The target was Tetratricopeptide repeat protein 36, from Thoracicalcarea.

Target sequence: MATEHDRAVLNSILDPSLPLGDVMNFEAPQEEILSIDPDEPAESDSEECRRSRQLERDAVQAAEAGDHQTALRLLTEAVSAAPQRPSPYNNRAQLYRLMHRNDDALSDADRAVELSGGRGLAGRQALCQRGQLHQLAGQQERALDDYRRAAALGSRFAKTQLVALNPYAALCNRMLGEVIGRLQRGEPDEPKS

Starting minibinder: MDEELEEIILDLNLAMTEFFEKYGEKNGDPDPEEIFREFKKTKAFKDFLARAREIQRRNRRRR

In silico complex, binder last:
């Protein structure tokens, strides 16, 4: 895994004016709290979809206020109003995780992966959540599979998890340190082979 | 904190992760010198170097 030291050395090579500590303090992206999917495609303006989106917005507000029971009720209504939308399943899965109801969360994450086709922002979020739930359940290969899919969709969180779970992390960190060191000293990476 | 720098480090680390896993499955536990030399031949490593040098060039202009 990349250490704080390795990142600091790389940053001093690439931008000597930056403080070493600031660059090497980057953190894995945090899991999103309940949110509205901004990339959800413009779908039909059906009354069912409009109602489902409004219920979901109301649920997010309730969760932000700490009222998990109201948020859960509203998300369940959002699902019922438009069962083909993956976004309410993602938010309900996240709420179930906050409530430590991991089996319910996994069921909703599965549904969100299915409905999104494992694509887009909704699919990326669902795969990240399902990966975390599989990790908690000791299903490491399933977690890695979900993280690989989410990383292919651009998930920084999933990329960070794949790096952190790398059985060769110590070797990767040694080689990263060597690469950074050569760049810091102005040396080429290698003579022509 | 340079978000671009963080991203290229993460991408490089992920590429090493994938390469070392695949190399280990095929060849067993790797000799560090050999696997590092082989990783340097990949597009991912060359892409990292190109992006790192571009960042260095841009940052020198800001001096």
């Amino acid at each position: 895994m990349a250490t704080e030291h390795d990142r600091a050395v790389l940053n001093s090579i690439l931008d000597p004016s930056l403080p070493l500590g600031d660059v090497m303090n980057f953190e894995a992206p945090q899991e999103e709290i309940l949110s509205i999917d901004p990339d959800e495609p413009a779908e039909s303006d059906s009354e069912e979809c409009r109602r489902s989106r409004q219920l979901e917005r109301d649920a997010v507000q309730a969760a932000e206020a700490g009222d998990h029971q109201t948020a859960l009720r509203l998300l369940t209504e959002a699902v019922s109003a438009a069962p083909q939308r993956p976004s309410p399943y993602n938010n309900r899965a996240q709420l179930y995780r906050l409530m430590h109801r991991n089996d319910d969360a996994l069921s909703d994450a599965d549904r969100a992966v299915e409905l999104s086709g494992g694509r887009g922002l909704a699919g990326r979020q669902a795969l990240c959540q399902r990966g975390q739930l599989h990790q908690l359940a000791g299903q490491q290969e399933r977690a890695l599979d979900d993280y690989r899919r989410a990383a292919a969709l651009g998930s920084r969180f999933a990329k960070t998890q794949l790096v952190a779970l790398n059985p060769y992390a110590a070797l990767c960190n040694r080689m990263l340190g060597e690469v950074i060191g050569r760049l810091q000293r102005g040396e080429p990476d290698e003579p022509k082979s | 904190m340079d978000e671009e720098l963080e991203e290229i480090i993460l991408d490089l680390n992920l590429a090493m992760t994938e390469f070392f896993e695949k190399y280990g499955e095929k060849n067993g536990d790797p000799d560090p010198e050999e696997i590092f030399r082989e990783f340097k031949k990949t597009k991912a490593f060359k892409d990292f170097l190109a992006r790192a040098r571009e960042i260095q060039r841009r940052n020198r202009r800001r001096r």

All structures and outcomes here were predicted computationally, and none has been tested by experiment.

## Round 1: F45W

With F45W, in the binder's third helix, predicted binding was reduced. Phe45 had rested against the target's Val179 and Asp189, whereas tryptophan only grazed Val179 and Asp6. The binder moved, and its Phe48 lost touch with target Leu183, suggesting that the larger ring fitted poorly.

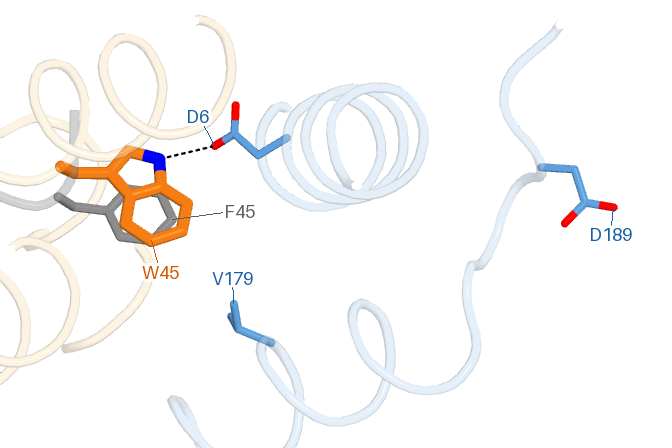
F45W near target Asp6, Val179 and Asp189, with the old side chain gray, the new one orange and target residues blue. In every panel, a dashed line is a polar contact in that particular model; the text follows the consensus of the predictions, so the two can differ.

## Round 2: F48V

Predicted affinity fell sharply with F48V, also in the third helix. Phe48 had covered the target's Val179 and Leu183, and the variant could not be placed reliably. Valine was probably too short to reach this hydrophobic patch.

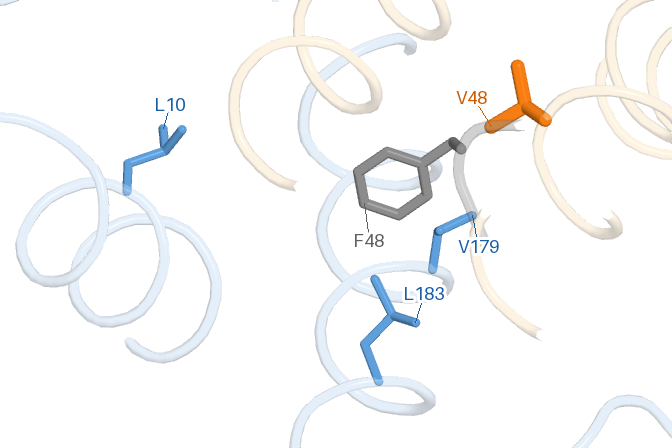
F48V with target Leu10, Val179 and Leu183.

## Round 3: N13L

N13L, in the first helix, made the modelled interaction much stronger. Asparagine had touched only the target's Val163, while leucine also reached Cys172 and Leu176. Replacing a polar amide with a hydrocarbon likely suited these nonpolar surroundings. As the binder resettled, its Thr17 met target Cys172 and exchanged its hydrogen bond to target Asn166 for one involving backbone. Binder Glu21 also bonded to Asn166. This design became the current lead.

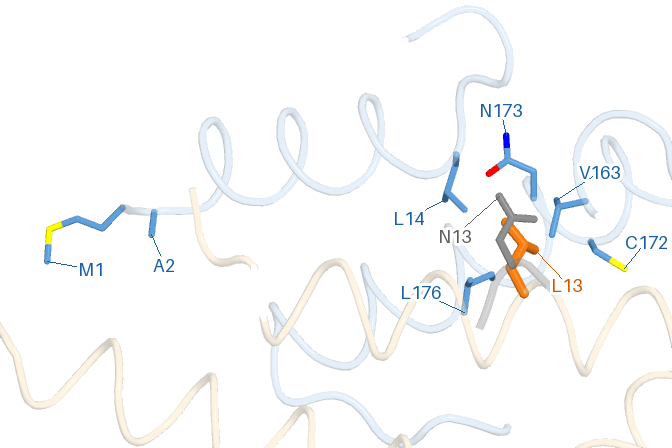
N13L among target residues including Val163, Cys172 and Leu176.

## Round 4: F20I and E33W

The pairing of F20I and E33W ranked far lower than the current lead. In the first helix, Phe20 had lain against the target's Tyr168, Leu171, Cys172 and Met175, while Glu33, in the second, only brushed Met175. No dependable binding arrangement emerged. Losing the well-embedded ring was the likelier cause, though the changes were not separated.

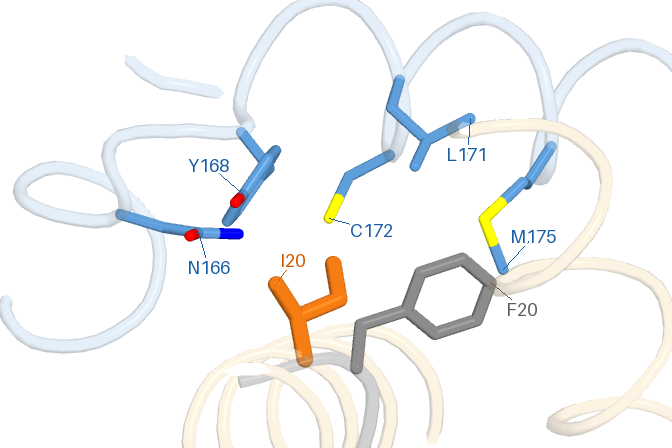
F20I with target Asn166, Tyr168, Leu171, Cys172 and Met175.

## Round 5: L13I and F20V

Combining L13I with F20V greatly reduced predicted binding. Ile13 kept the target's Val163 but lost Cys172 and Leu176, and Val20 kept Tyr168 and Leu171 but lost Cys172 and Met175. The binder also shifted. Both replacements branch close to the backbone and may have lacked the necessary reach, so either could have contributed.

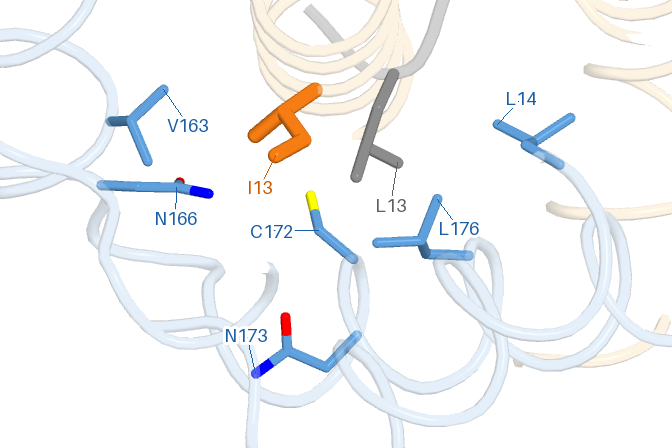
L13I near target Val163, Asn166, Cys172 and Leu176.

## Round 6: F36E

Predicted affinity was lower with F36E, in the second helix. Phenylalanine had leaned on the target's Met175 and Val179. Glutamate kept Met175, touched Leu171 and formed a salt bridge with Arg174, but left Val179 and sat near the like-charged Glu178. The new ion pair apparently did not offset the repulsion and lost hydrophobic cover.

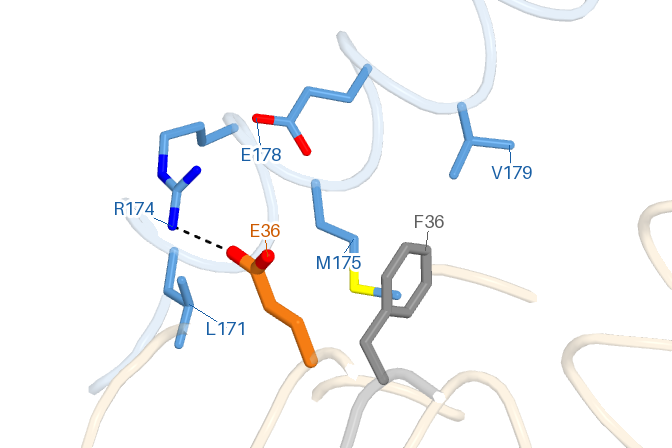
F36E with target Leu171, Arg174, Met175, Glu178 and Val179.

## Round 7: E3L and L14D

The modelled interaction became much weaker with E3L and L14D, both in the first helix. Glu3 had made no lasting contact, but Leu14 had nestled against the target's Lys159, Leu162 and Val163. The variant's position on the target was uncertain. A carboxylate on this largely nonpolar surface was a plausible cause, although E3L could not be excluded.

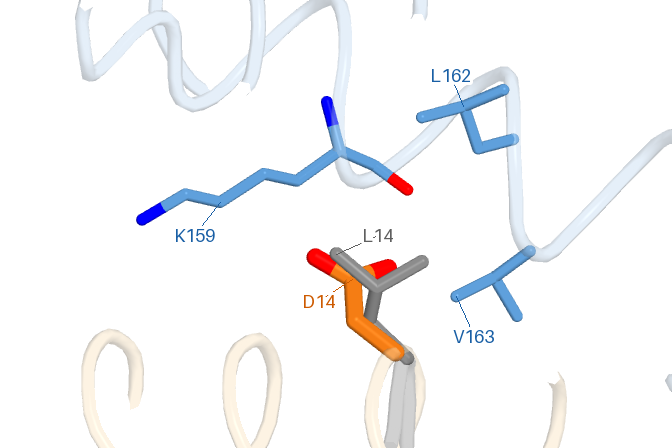
L14D, overlaid on the earlier design's pose, with target Lys159, Leu162 and Val163.

## Round 8: G24A and Q56V

Together, G24A and Q56V improved predicted binding. Gly24, in the first helix, had made no persistent contact, and alanine's methyl group now met the target's Tyr168. In the third helix, Gln56 had touched target Leu183 and hydrogen-bonded to its backbone, whereas valine sat against Gln184. Alanine may also have steadied its helix, but neither change could be credited alone. Both joined N13L in the current lead.

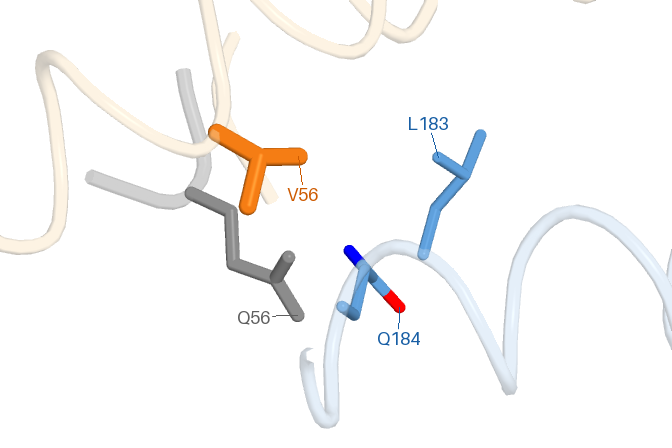
Q56V beside target Leu183 and Gln184.

## Round 9: A52P

The A52P variant ranked lower. Ala52 had lightly touched the target's Leu183, while proline made no sustained contact and the binder moved. Proline cannot donate a backbone hydrogen bond, so distortion of the third helix probably mattered more than that small lost contact.

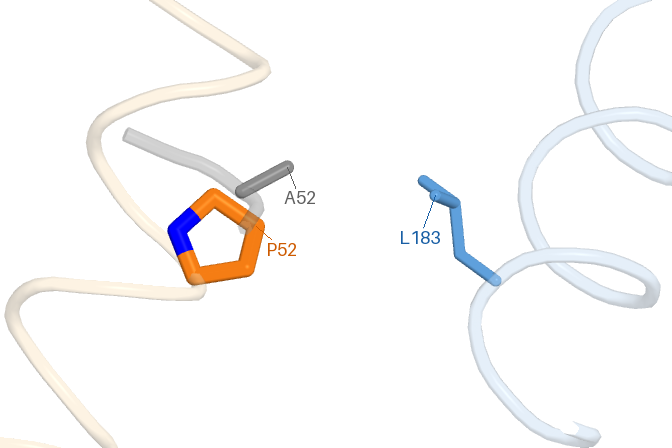
A52P near target Leu183.

## Round 10: L14H

L14H caused a large fall in predicted affinity. Histidine stayed against the target's Lys159 and Leu162 but lost Val163. The binder repositioned, separating its Ile9, Leu12 and Leu13 from target Ile180, Leu176 and Cys172, respectively. Consistent with the aspartate variant, a polar side chain seemed ill suited here.

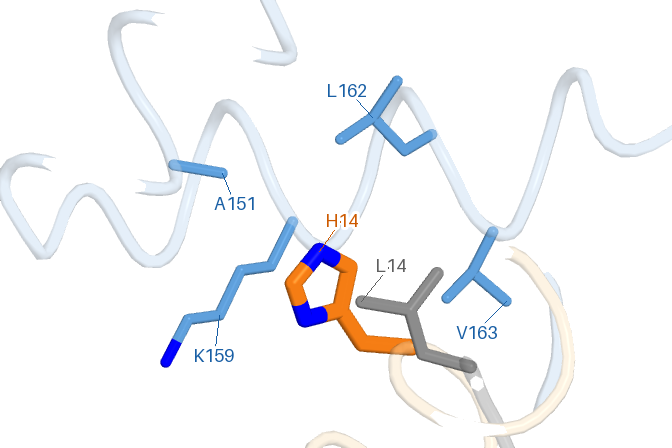
L14H with target Ala151, Lys159, Leu162 and Val163.

## Round 11: F20Y

Predicted binding was greatly reduced by F20Y. Tyrosine touched the same target residues as phenylalanine, namely Tyr168, Leu171, Cys172 and Met175, so the contacts did not explain the result. One possibility was that the added hydroxyl was crowded or lacked a hydrogen-bonding partner.

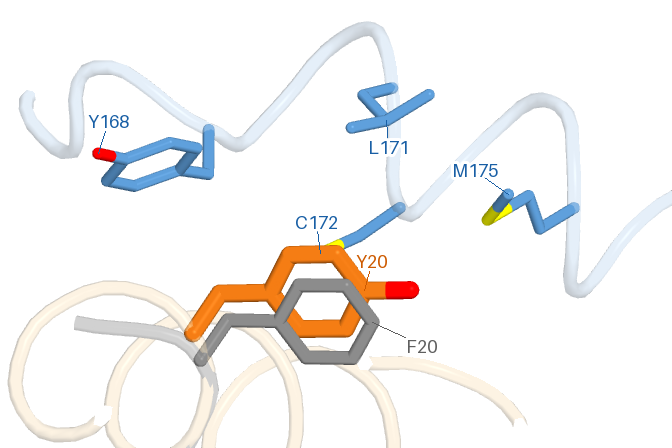
F20Y against target Tyr168, Leu171, Cys172 and Met175.

## Round 12: M16W

With M16W, in the first helix, the design ranked far lower. Methionine had lain along the target's Cys172 and Met175. Tryptophan kept Cys172 and hydrogen-bonded to the backbone of Tyr168, but lost Met175. Binder Leu13, Phe20 and Ala24 also lost contacts, suggesting that the rigid indole disturbed neighbours that flexible methionine had accommodated.

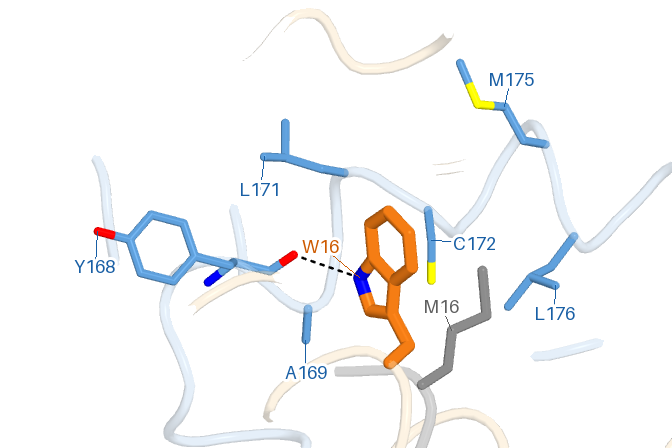
M16W among target residues including Tyr168, Cys172 and Met175.

## Round 13: F20L and V56L

F20L with V56L left predicted affinity much lower. Leu20 retained the target's Tyr168 and Leu171 but not Cys172 or Met175, and Leu56 gave up valine's contact with target Gln184. The binder shifted and lost the backbone hydrogen bond between its Thr17 and target Asn166. An aliphatic residue again seemed unable to replace Phe20, though V56L may have shared the cost.

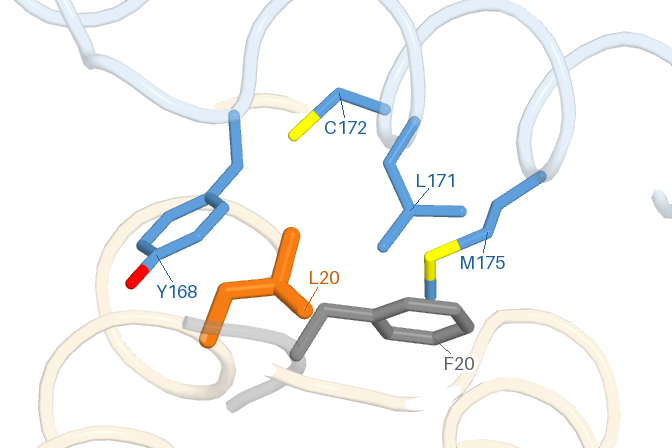
F20L with target Tyr168, Leu171, Cys172 and Met175.

## Round 14: L10T and A24I

Changing the first helix with L10T and A24I weakened the modelled interaction considerably. Thr10 still met the target's Arg156 and Lys159, and Ile24 still met Tyr168, so the immediate partners offered little explanation. The binder did move, parting its Ile9 from target Ile180 and its Arg53 from target Leu183. Less hydrophobic surface at position 10 or extra bulk at 24 could have been responsible.

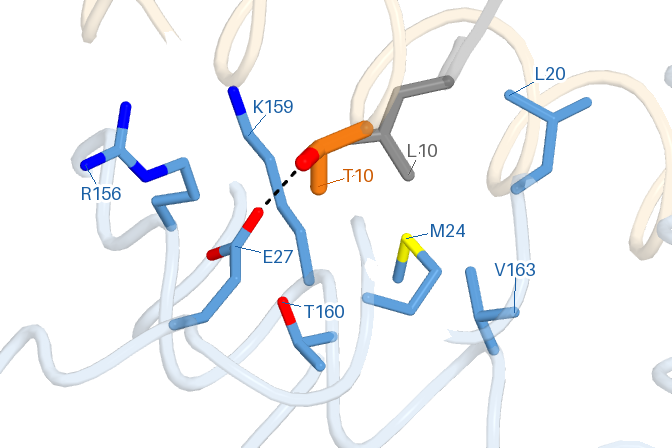
L10T among target residues including Arg156, Lys159, Thr160 and Val163.

## Round 15: E7N

E7N, in the first helix, left predicted binding essentially unchanged. Glutamate's salt bridges to the target's Arg156 and Lys159 gave way to a hydrogen bond with Arg156. The charge therefore appeared dispensable, perhaps because water competes for such pairings. The current lead kept Glu7.

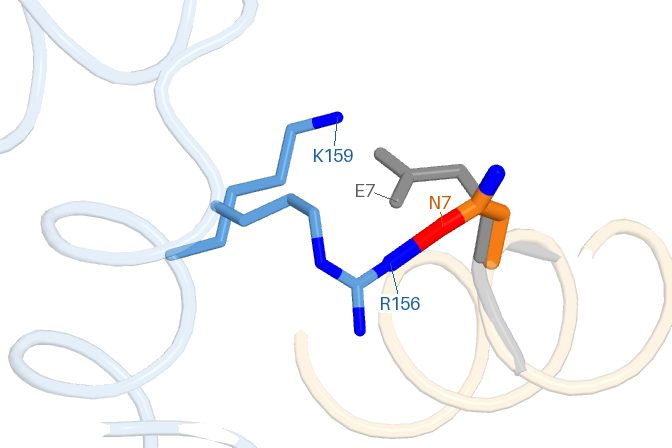
E7N beside target Arg156 and Lys159.

## Round 16: M16V and F20Y

Predicted affinity fell steeply with M16V and F20Y. Val16 held the target's Cys172 but lost Met175, and Tyr20 retained only Tyr168. The binder shifted, losing the hydrogen bonds from its Thr17 and Glu21 to target Asn166. F20Y had already been very costly alone, so the shorter valine's share was unclear.

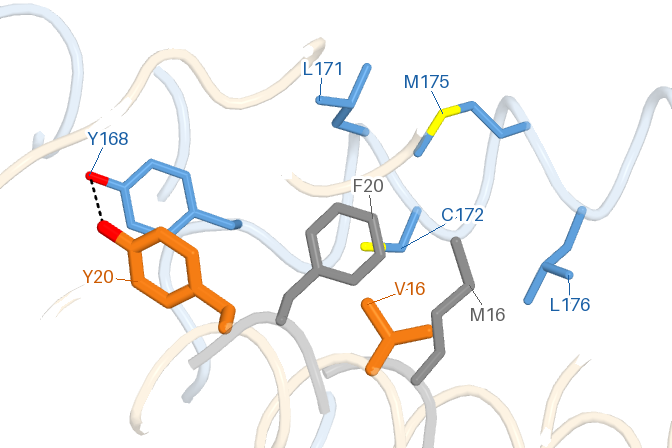
M16V and F20Y with target Tyr168, Leu171, Cys172, Met175 and Leu176.

## The overall best design

The best design came from round 8 and carried N13L, G24A and Q56V. It ranked far higher than the starting minibinder, and its interface was predicted with confidence.

Final sequence: MDEELEEIILDLLLAMTEFFEKYAEKNGDPDPEEIFREFKKTKAFKDFLARAREIVRRNRRRR

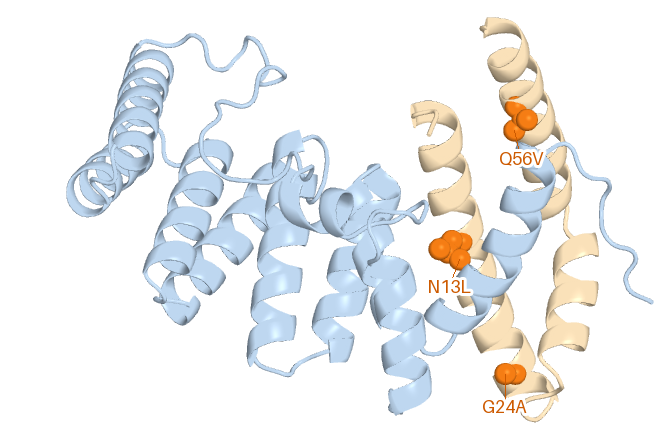
The whole final complex, with the target pale blue, the binder pale orange and side chains that differ from the start as orange spheres.

## What the target wants

The predictions favored a closely fitted hydrophobic face on the binder's first helix. Leucine at position 13, reaching the target's Val163, Cys172 and Leu176, gave the clearest gain. Leucine also suited position 14, against target Leu162 and Val163, and flexible methionine suited 16, against Cys172 and Met175. Position 20 appeared to need phenylalanine, since every variant replacing it ranked far lower, although only tyrosine was tried alone.

Around this core, the models favored keeping Phe36 over target Met175 and Val179, and Phe45 and Phe48 in the third helix. Small, nonpolar Ala24 and Val56 helped as a pair, and variants enlarging either fared poorly, though always alongside another change. Binder Thr17 and Glu21 supplied hydrogen bonds to target Asn166 but were never varied, while position 7 tolerated a neutral polar residue.

The predictions argued against polar or charged side chains at 14 and 36, tryptophan at 16 or 45, a short side chain at 48 and proline at 52. New hydrogen bonds or salt bridges did not rescue predicted binding when they came at the expense of hydrophobic fit.